# Designing a minibinder against a Microviridae nonstructural protein

The target, a nonstructural protein from unclassified Microviridae (possibly one domain of it): MILQIFSVRDVQAEAFMQPFFAPAIGAALRSLTDAVNDEKHEFSKHSSDYTLYHLGSFDDNTGMVIPEDTPKRIISCLELVMKTTN

The starting minibinder, 67 residues long: MSEAIREIMEFLESLLRRGYPEEFVEAVLEEFERRLREGGEEEDLDEEEIDDIFFMTYLDLLERFRS

Backbone model:
């Protein structure tokens, strides 16, 4: 199976967080949306500081990692917030 | 209705409450529905496939809307 490799970049830390895998971008975005809208999660507290990037792919059958030429920006966590503002 | 669809509709409604333009939200919904029909005329899409279609649609339209 080909897994996609993602990381969230923290603009304040100027660093990419530990990467994670998902079978597709939709799965990654659903998980990230859940985190952004969880009041206990760091991503909910300053969502504009966090941006999702695609780093490459991983074939779990061969063990090959195929990186992007450069990390590809996908979306700011701010665009995944569902909280109502009064 | 599947859980993924319910959550997607709630997400789209939240965008309106957060002040996203109605035109944008309508465009996302219309394109999502179009892509669902292309994905399977009578086939039940699983929750992951529905999510993938939706989030790819949202990303595409965000790029167009913000450019």
């Amino acid at each position: 199976m080909i897994l996609q490799i993602f990381s969230v970049r923290d603009v304040q830390a100027e660093a990419f967080m530990q990467p994670f895998f998902a079978p597709a971008i939709g799965a990654a975005l659903r998980s990230l949306t859940d985190a952004v809208n969880d009041e206990k999660h760091e991503f909910s507290k300053h969502s504009s500081d966090y941006t999702l990037y695609h780093l490459g792919s991983f074939d779990d059958n061969t063990g090959m990692v195929i990186p992007e030429d450069t990390p590809k920006r996908i979306i700011s966590c701010l665009e995944l917030v569902m909280k109502t503002t009064n | 209705m599947s859980e993924a669809i319910r959550e997607i509709m709630e997400f789209l409604e939240s965008l309106l409450r957060r002040g996203y333009p109605e035109e944008f939200v309508e465009a996302v919904l219309e394109e999502f529905e179009r892509r669902l029909r292309e994905g399977g005329e009578e086939e039940d899409l699983d929750e992951e496939e529905i999510d993938d279609i939706f989030f790819m649609t949202y990303l595409d339209l965000l790029e167009r809307f913000r450019s």

The site combines a target helix carrying Ile25, Gly26, Leu29 and Arg30 with a largely hydrophobic stretch from Ile74 to Met82. From the binder's third helix, Phe55 lies against that target helix and Leu59 reaches both regions. Binder Glu7 and Asp51 form salt bridges with target Arg30.

All structures and outcomes here are computed rather than measured. Each trial mutates the best binder so far, called the reference.

## Phenylalanine 55 to glycine

Does removing this ring weaken or strengthen binding? It is predicted to strengthen it, and the variant becomes the reference.

Phe55 rests on target Gly26, Leu29 and Arg30, whereas glycine only grazes that helix. The pose shifts: binder Phe11 leaves target Leu80 and Met82 for Arg30, and binder Arg18 gains a salt bridge with target Asp34. The ring may have been obstructing a better fit.

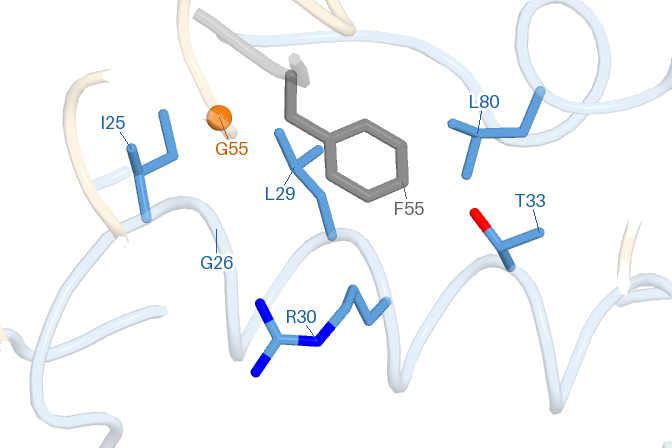
Phenylalanine 55 to glycine, with the old side chain in gray, the new residue in orange and target residues, including Gly26, Leu29 and Arg30, in blue. Each close-up shows one of several predicted models, with close polar atoms joined by dashes; the text follows the consensus of the predictions, so the two can differ.

## Glutamate 7 to histidine, isoleucine 8 to leucine, phenylalanine 11 to leucine, phenylalanine 65 to leucine

Is this set neutral for binding? No, it is predicted to be very detrimental.

In the reference, Glu7 pairs with target Arg30, and Phe11 covers target Arg30 and Thr33. Disturbing both could be costly, but the variant cannot be placed reliably, so its contacts are unknown.

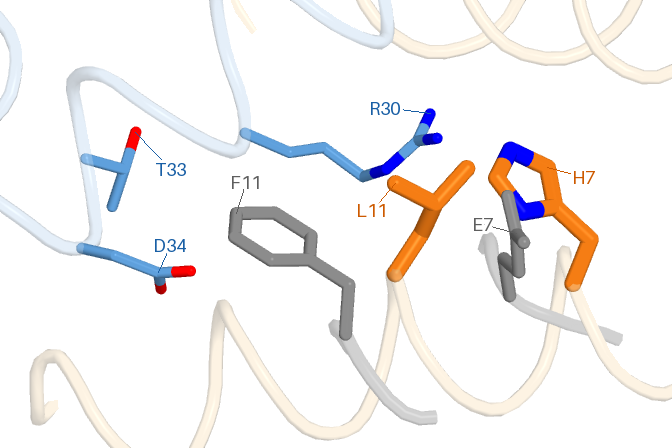
Phenylalanine 11 to leucine and glutamate 7 to histidine, laid onto the earlier pose beside target Arg30, Thr33 and Asp34.

## Tyrosine 20 to phenylalanine, phenylalanine 24 to glutamate, glycine 55 to proline, leucine 62 to phenylalanine

Gain, loss or no change? A large predicted loss, again with no trustworthy pose.

Tyr20 gives up the hydroxyl available for its hydrogen bonds to target Asn37 and the Leu80 backbone. A charge replaces the ring against target Met82, and proline may distort the binder's third helix. Any of these could contribute.

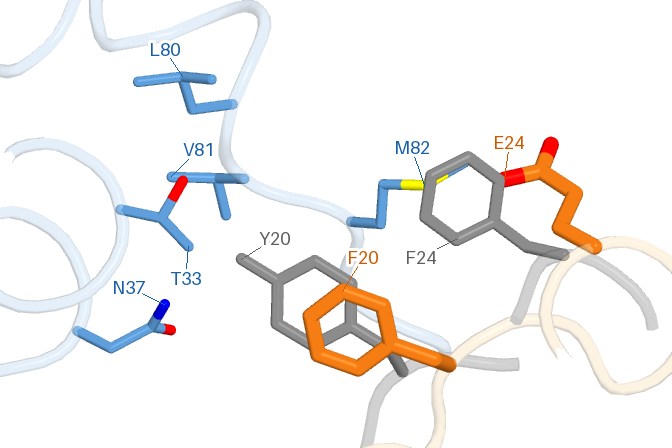
Tyrosine 20 to phenylalanine and phenylalanine 24 to glutamate, laid onto the earlier pose beside target Asn37, Leu80 and Met82.

## Arginine 18 to glutamine

What does this mutation do to complex formation? It is predicted to leave it about the same, so arginine stays.

The salt bridge with target Asp34 disappears, but glutamine adds a hydrogen bond to target Asn37, which may compensate.

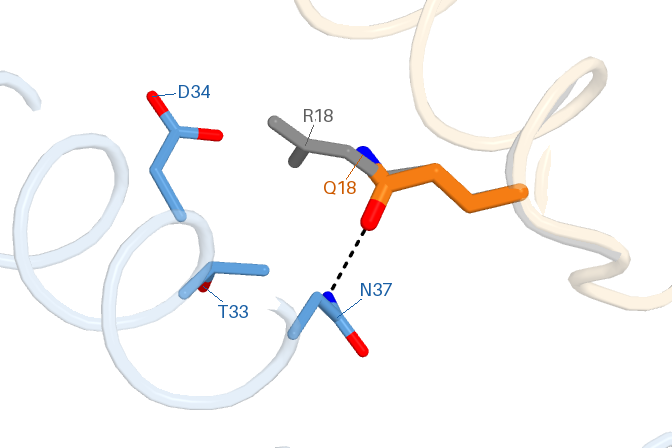
Arginine 18 to glutamine beside target Asp34 and Asn37.

## Arginine 18 to tyrosine, arginine 66 to asparagine

Does this pair weaken or strengthen binding? It strengthens predicted binding, and both mutations carry forward.

Tyr18 still lies against target Asp34 and Asn37, with a hydrogen bond to Asp34 replacing the salt bridge. Asn66 trades packing against target Glu79 for a hydrogen bond to its backbone. A rigid ring with a polar tip may suit position 18, though neither mutation is tested alone.

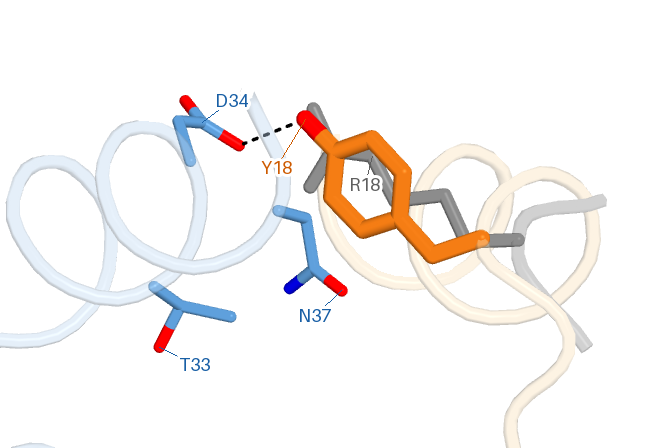
Arginine 18 to tyrosine beside target Asp34 and Asn37.

## Tyrosine 18 to tryptophan, phenylalanine 24 to methionine, aspartate 52 to histidine, leucine 59 to serine

Are these changes neutral? No, modelled binding is far worse.

Trp18 lacks the hydrogen bond to target Asp34. Small, polar Ser59 hardly reaches the patch that leucine covers, target Leu29, Ile74 and Ile75. Binder Glu63 also ends up near the like charge of target Glu79. All three are plausible costs.

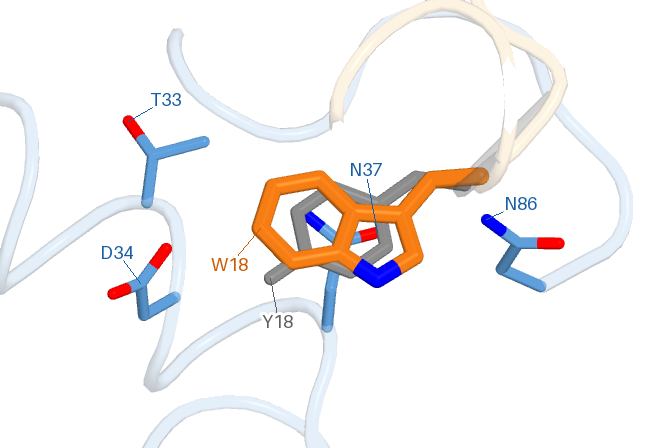
Tyrosine 18 to tryptophan beside target Asp34 and Asn37.

## Glycine 19 to alanine, tyrosine 20 to leucine, proline 21 to serine, glutamate 48 to valine

Gain, loss or no change from these four? A large computed loss.

Leu20 keeps none of tyrosine's contacts with target Asn37, Leu80 and Met82, and Ser21 lets go of target Met82. The rewritten binder loop seems the likeliest cause, although Val48 also sits more loosely against target Pro23.

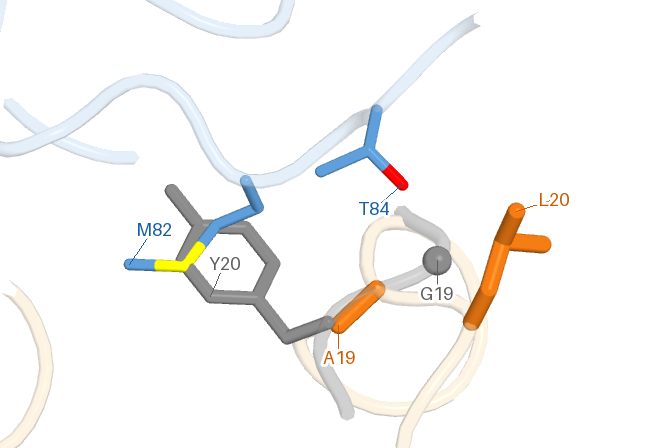
Tyrosine 20 to leucine and glycine 19 to alanine near target Met82 and Thr84, with the old binder laid onto the new pose.

## Phenylalanine 54 to leucine, methionine 56 to lysine

How does complex formation respond to this pair? It is predicted to be disfavored.

Position 54 still meets target Arg30, and position 56 still skims target Ile25, so the contacts explain little. An aromatic face may suit arginine better than leucine does.

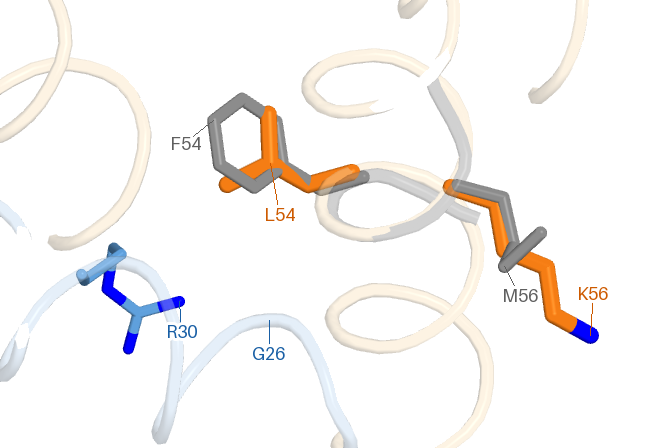
Phenylalanine 54 to leucine and methionine 56 to lysine with target Gly26 and Arg30.

## Arginine 37 to glutamate, glutamate 38 to alanine, tyrosine 58 to leucine, asparagine 66 to arginine

Do these mutations weaken or strengthen binding? They are expected to weaken it.

Binder positions 37 and 38 make no stable contact, and Arg66 keeps the bond to the target Glu79 backbone. Suspicion falls on Leu58, which loses the hydrogen bond to target Thr33 and most of the packing against target Leu29.

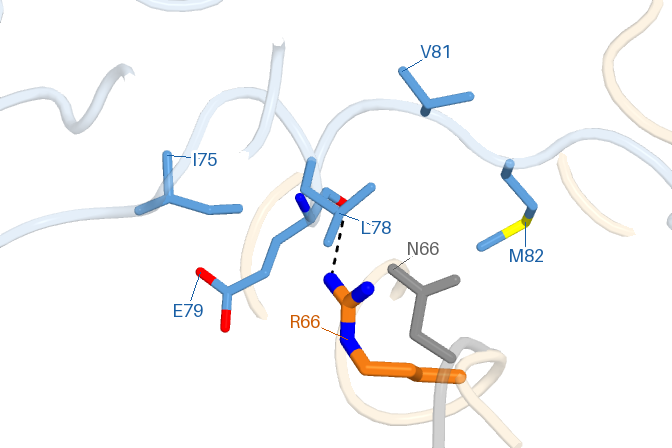
Asparagine 66 to arginine beside target Glu79 and Met82.

## Phenylalanine 11 to tyrosine, tyrosine 18 to glutamine, tyrosine 58 to phenylalanine, asparagine 66 to lysine

Is this combination neutral? No, it is predicted to be strongly detrimental.

Tyr11 gains a hydrogen bond to target Thr33, while Phe58 leaves target Thr33 and Leu29 for Leu80. Gln18 bonds to target Asn37 instead of Asp34, and Lys66 swaps a backbone bond for a salt bridge with target Glu79. The new polar contacts apparently fail to repay the losses.

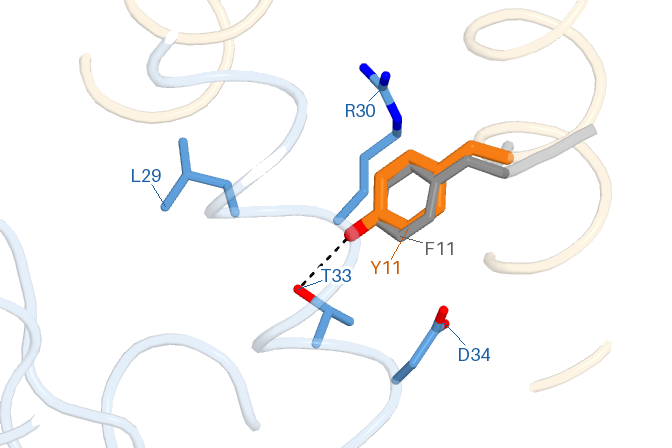
Phenylalanine 11 to tyrosine beside target Arg30 and Thr33.

## Tyrosine 58 to phenylalanine

Gain, loss or no change from this mutation alone? Essentially no predicted change, and tyrosine stays.

The hydrogen bond to target Thr33 goes, but the ring remains on target Leu29. Together with the leucine variant, this suggests that the ring matters more than its hydroxyl.

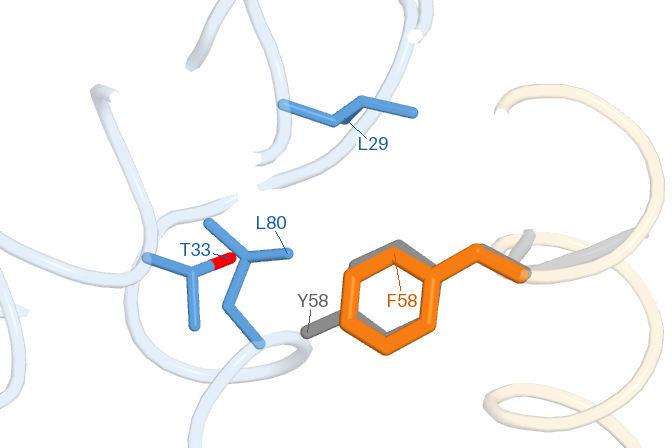
Tyrosine 58 to phenylalanine beside target Leu29, Thr33 and Leu80.

## Alanine 4 to valine

What happens to complex formation with valine here? It is predicted to be about the same, and the reference stands.

Alanine has no lasting contact, and valine only brushes target Arg30, as befits the rim of an interface. Binder contacts with target Ala27 and Met82 slip without evident cost.

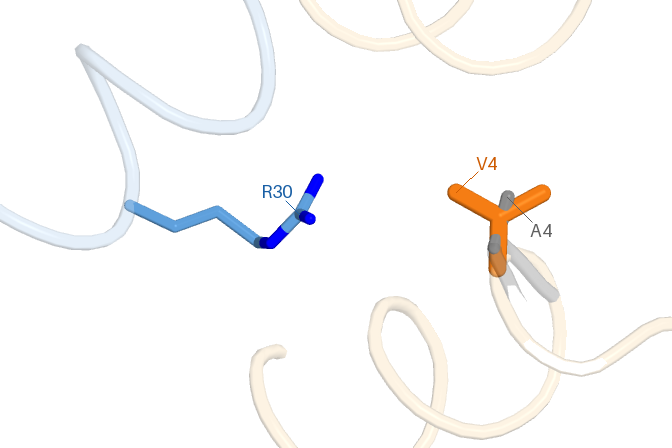
Alanine 4 to valine near target Arg30.

## Phenylalanine 11 to histidine, tyrosine 18 to phenylalanine, glutamate 48 to phenylalanine, aspartate 52 to asparagine

Is binding weaker or stronger with these four? Weaker, by prediction.

His11 adds hydrogen bonds to target Asp34 and the Arg30 backbone, and Phe48 reaches target Met1. However, Phe18 loses target Asp34, and binder Leu62 loses target Leu80. These losses, or the cost of burying polar histidine, may outweigh the additions.

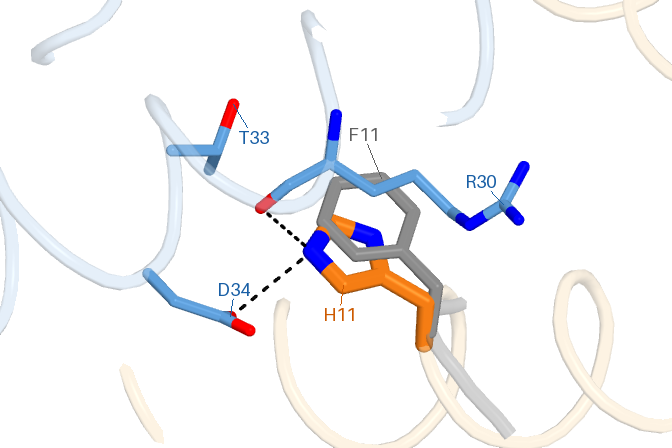
Phenylalanine 11 to histidine beside target Arg30, Thr33 and Asp34.

## Tyrosine 20 to histidine, glutamate 48 to lysine, phenylalanine 54 to tryptophan, phenylalanine 65 to arginine

Is this set neutral for binding? No, computed binding falls sharply.

His20 keeps target Met82 but loses the hydrogen bonds to target Asn37 and Leu80. Binder positions 21, 24 and 65 all stop packing against that methionine, so the breakup of this hydrophobic cluster probably contributes too.

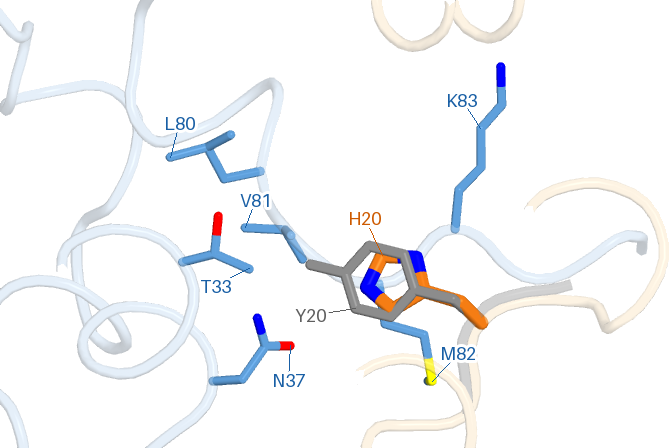
Tyrosine 20 to histidine beside target Asn37, Leu80 and Met82.

## Phenylalanine 11 to leucine

Gain, loss or no change from leucine alone? A predicted loss.

Leucine touches the same target residues, Arg30 and Thr33, so no missing partner explains it. A flat ring plausibly fits along the arginine better than a branched side chain.

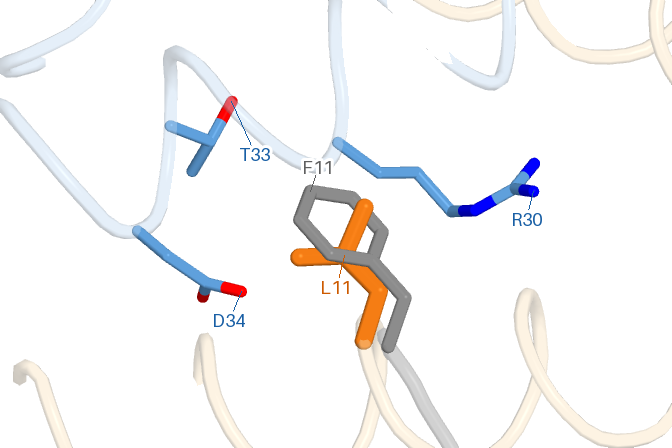
Phenylalanine 11 to leucine beside target Arg30 and Thr33.

## Aspartate 52 to tyrosine, leucine 61 to threonine, leucine 62 to valine, glutamate 63 to aspartate

What do these mutations do to complex formation? It is predicted to be favored, and all four enter the reference.

Tyr52 settles on target Ile25, which aspartate scarcely reaches. Val62 keeps target Met82 and exchanges Leu80 for Ile75, while binder Tyr58 picks up target Leu80. Thr61 and Asp63 make no stable contact. Better hydrophobic coverage is a reasonable explanation, but no single mutation can claim it.

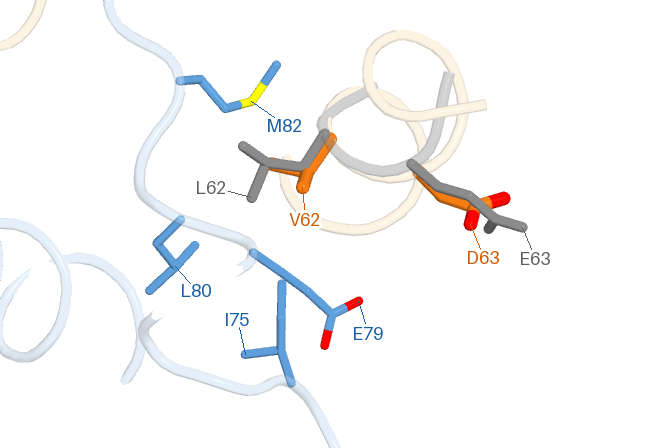
Leucine 62 to valine and glutamate 63 to aspartate with target Ile75, Glu79, Leu80 and Met82.

## Glutamate 48 to valine

Does valine here weaken or strengthen binding? Neither: predicted binding holds steady, and glutamate stays.

Both side chains rest on target Pro23, so the charge seems dispensable. This also supports blaming the loop mutations in the earlier trial that included Val48.

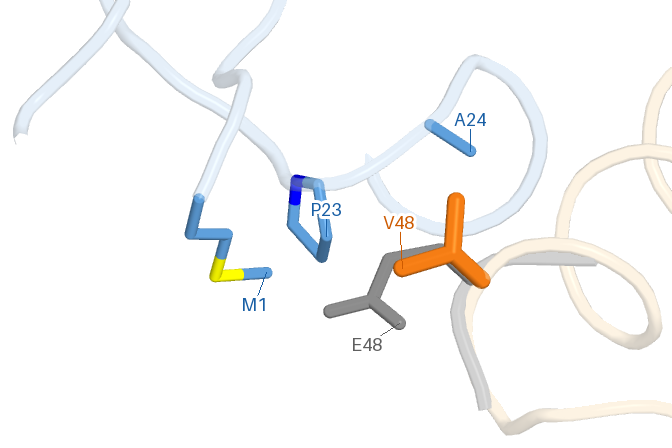
Glutamate 48 to valine beside target Met1, Pro23 and Ala24.

## The final design and what the target wants

The best design comes from the sixteenth trial: MSEAIREIMEFLESLLRYGYPEEFVEAVLEEFERRLREGGEEEDLDEEEIDYIFGMTYLDTVDRFNS

It carries Tyr18, Tyr52, Gly55, Thr61, Val62, Asp63 and Asn66. Its predicted binding is far better than that of the start, and its interface is modelled with confidence.

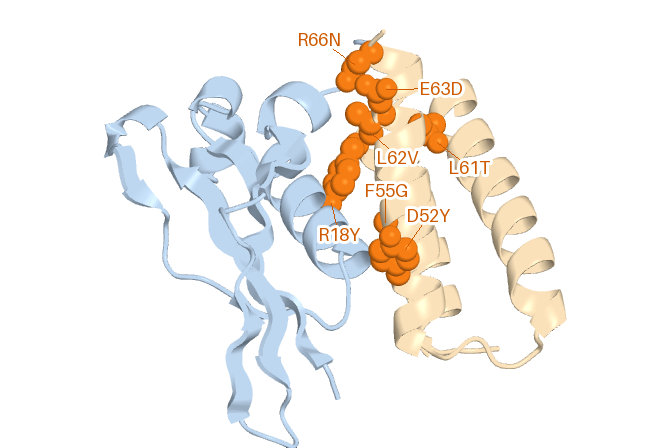
The final complex, with the target in pale blue, the binder in pale orange and side chains that differ from the start as orange spheres.

The predictions favor surrounding target Arg30 with binder rings at 11 and 54 and acids at 7 and 51, with glycine at 55 leaving room for the target helix. They favor binder tyrosines at 18 and 20, which combine packing with hydrogen bonds to target Asp34, Asn37 and the Leu80 backbone.

They also favor covering target Ile25, Leu29, Ile74, Ile75, Leu80 and Met82 with binder rings at 24, 52, 58 and 65 and aliphatic side chains at 59 and 62. Binder positions 4 and 48 tolerate valine, and the hydroxyl at 58 appears optional.

Single mutations argue against phenylalanine at 55 and leucine at 11. Less directly, the grouped predictions argue against replacing Tyr20, making position 59 small and polar, or giving up established packing for new polar contacts.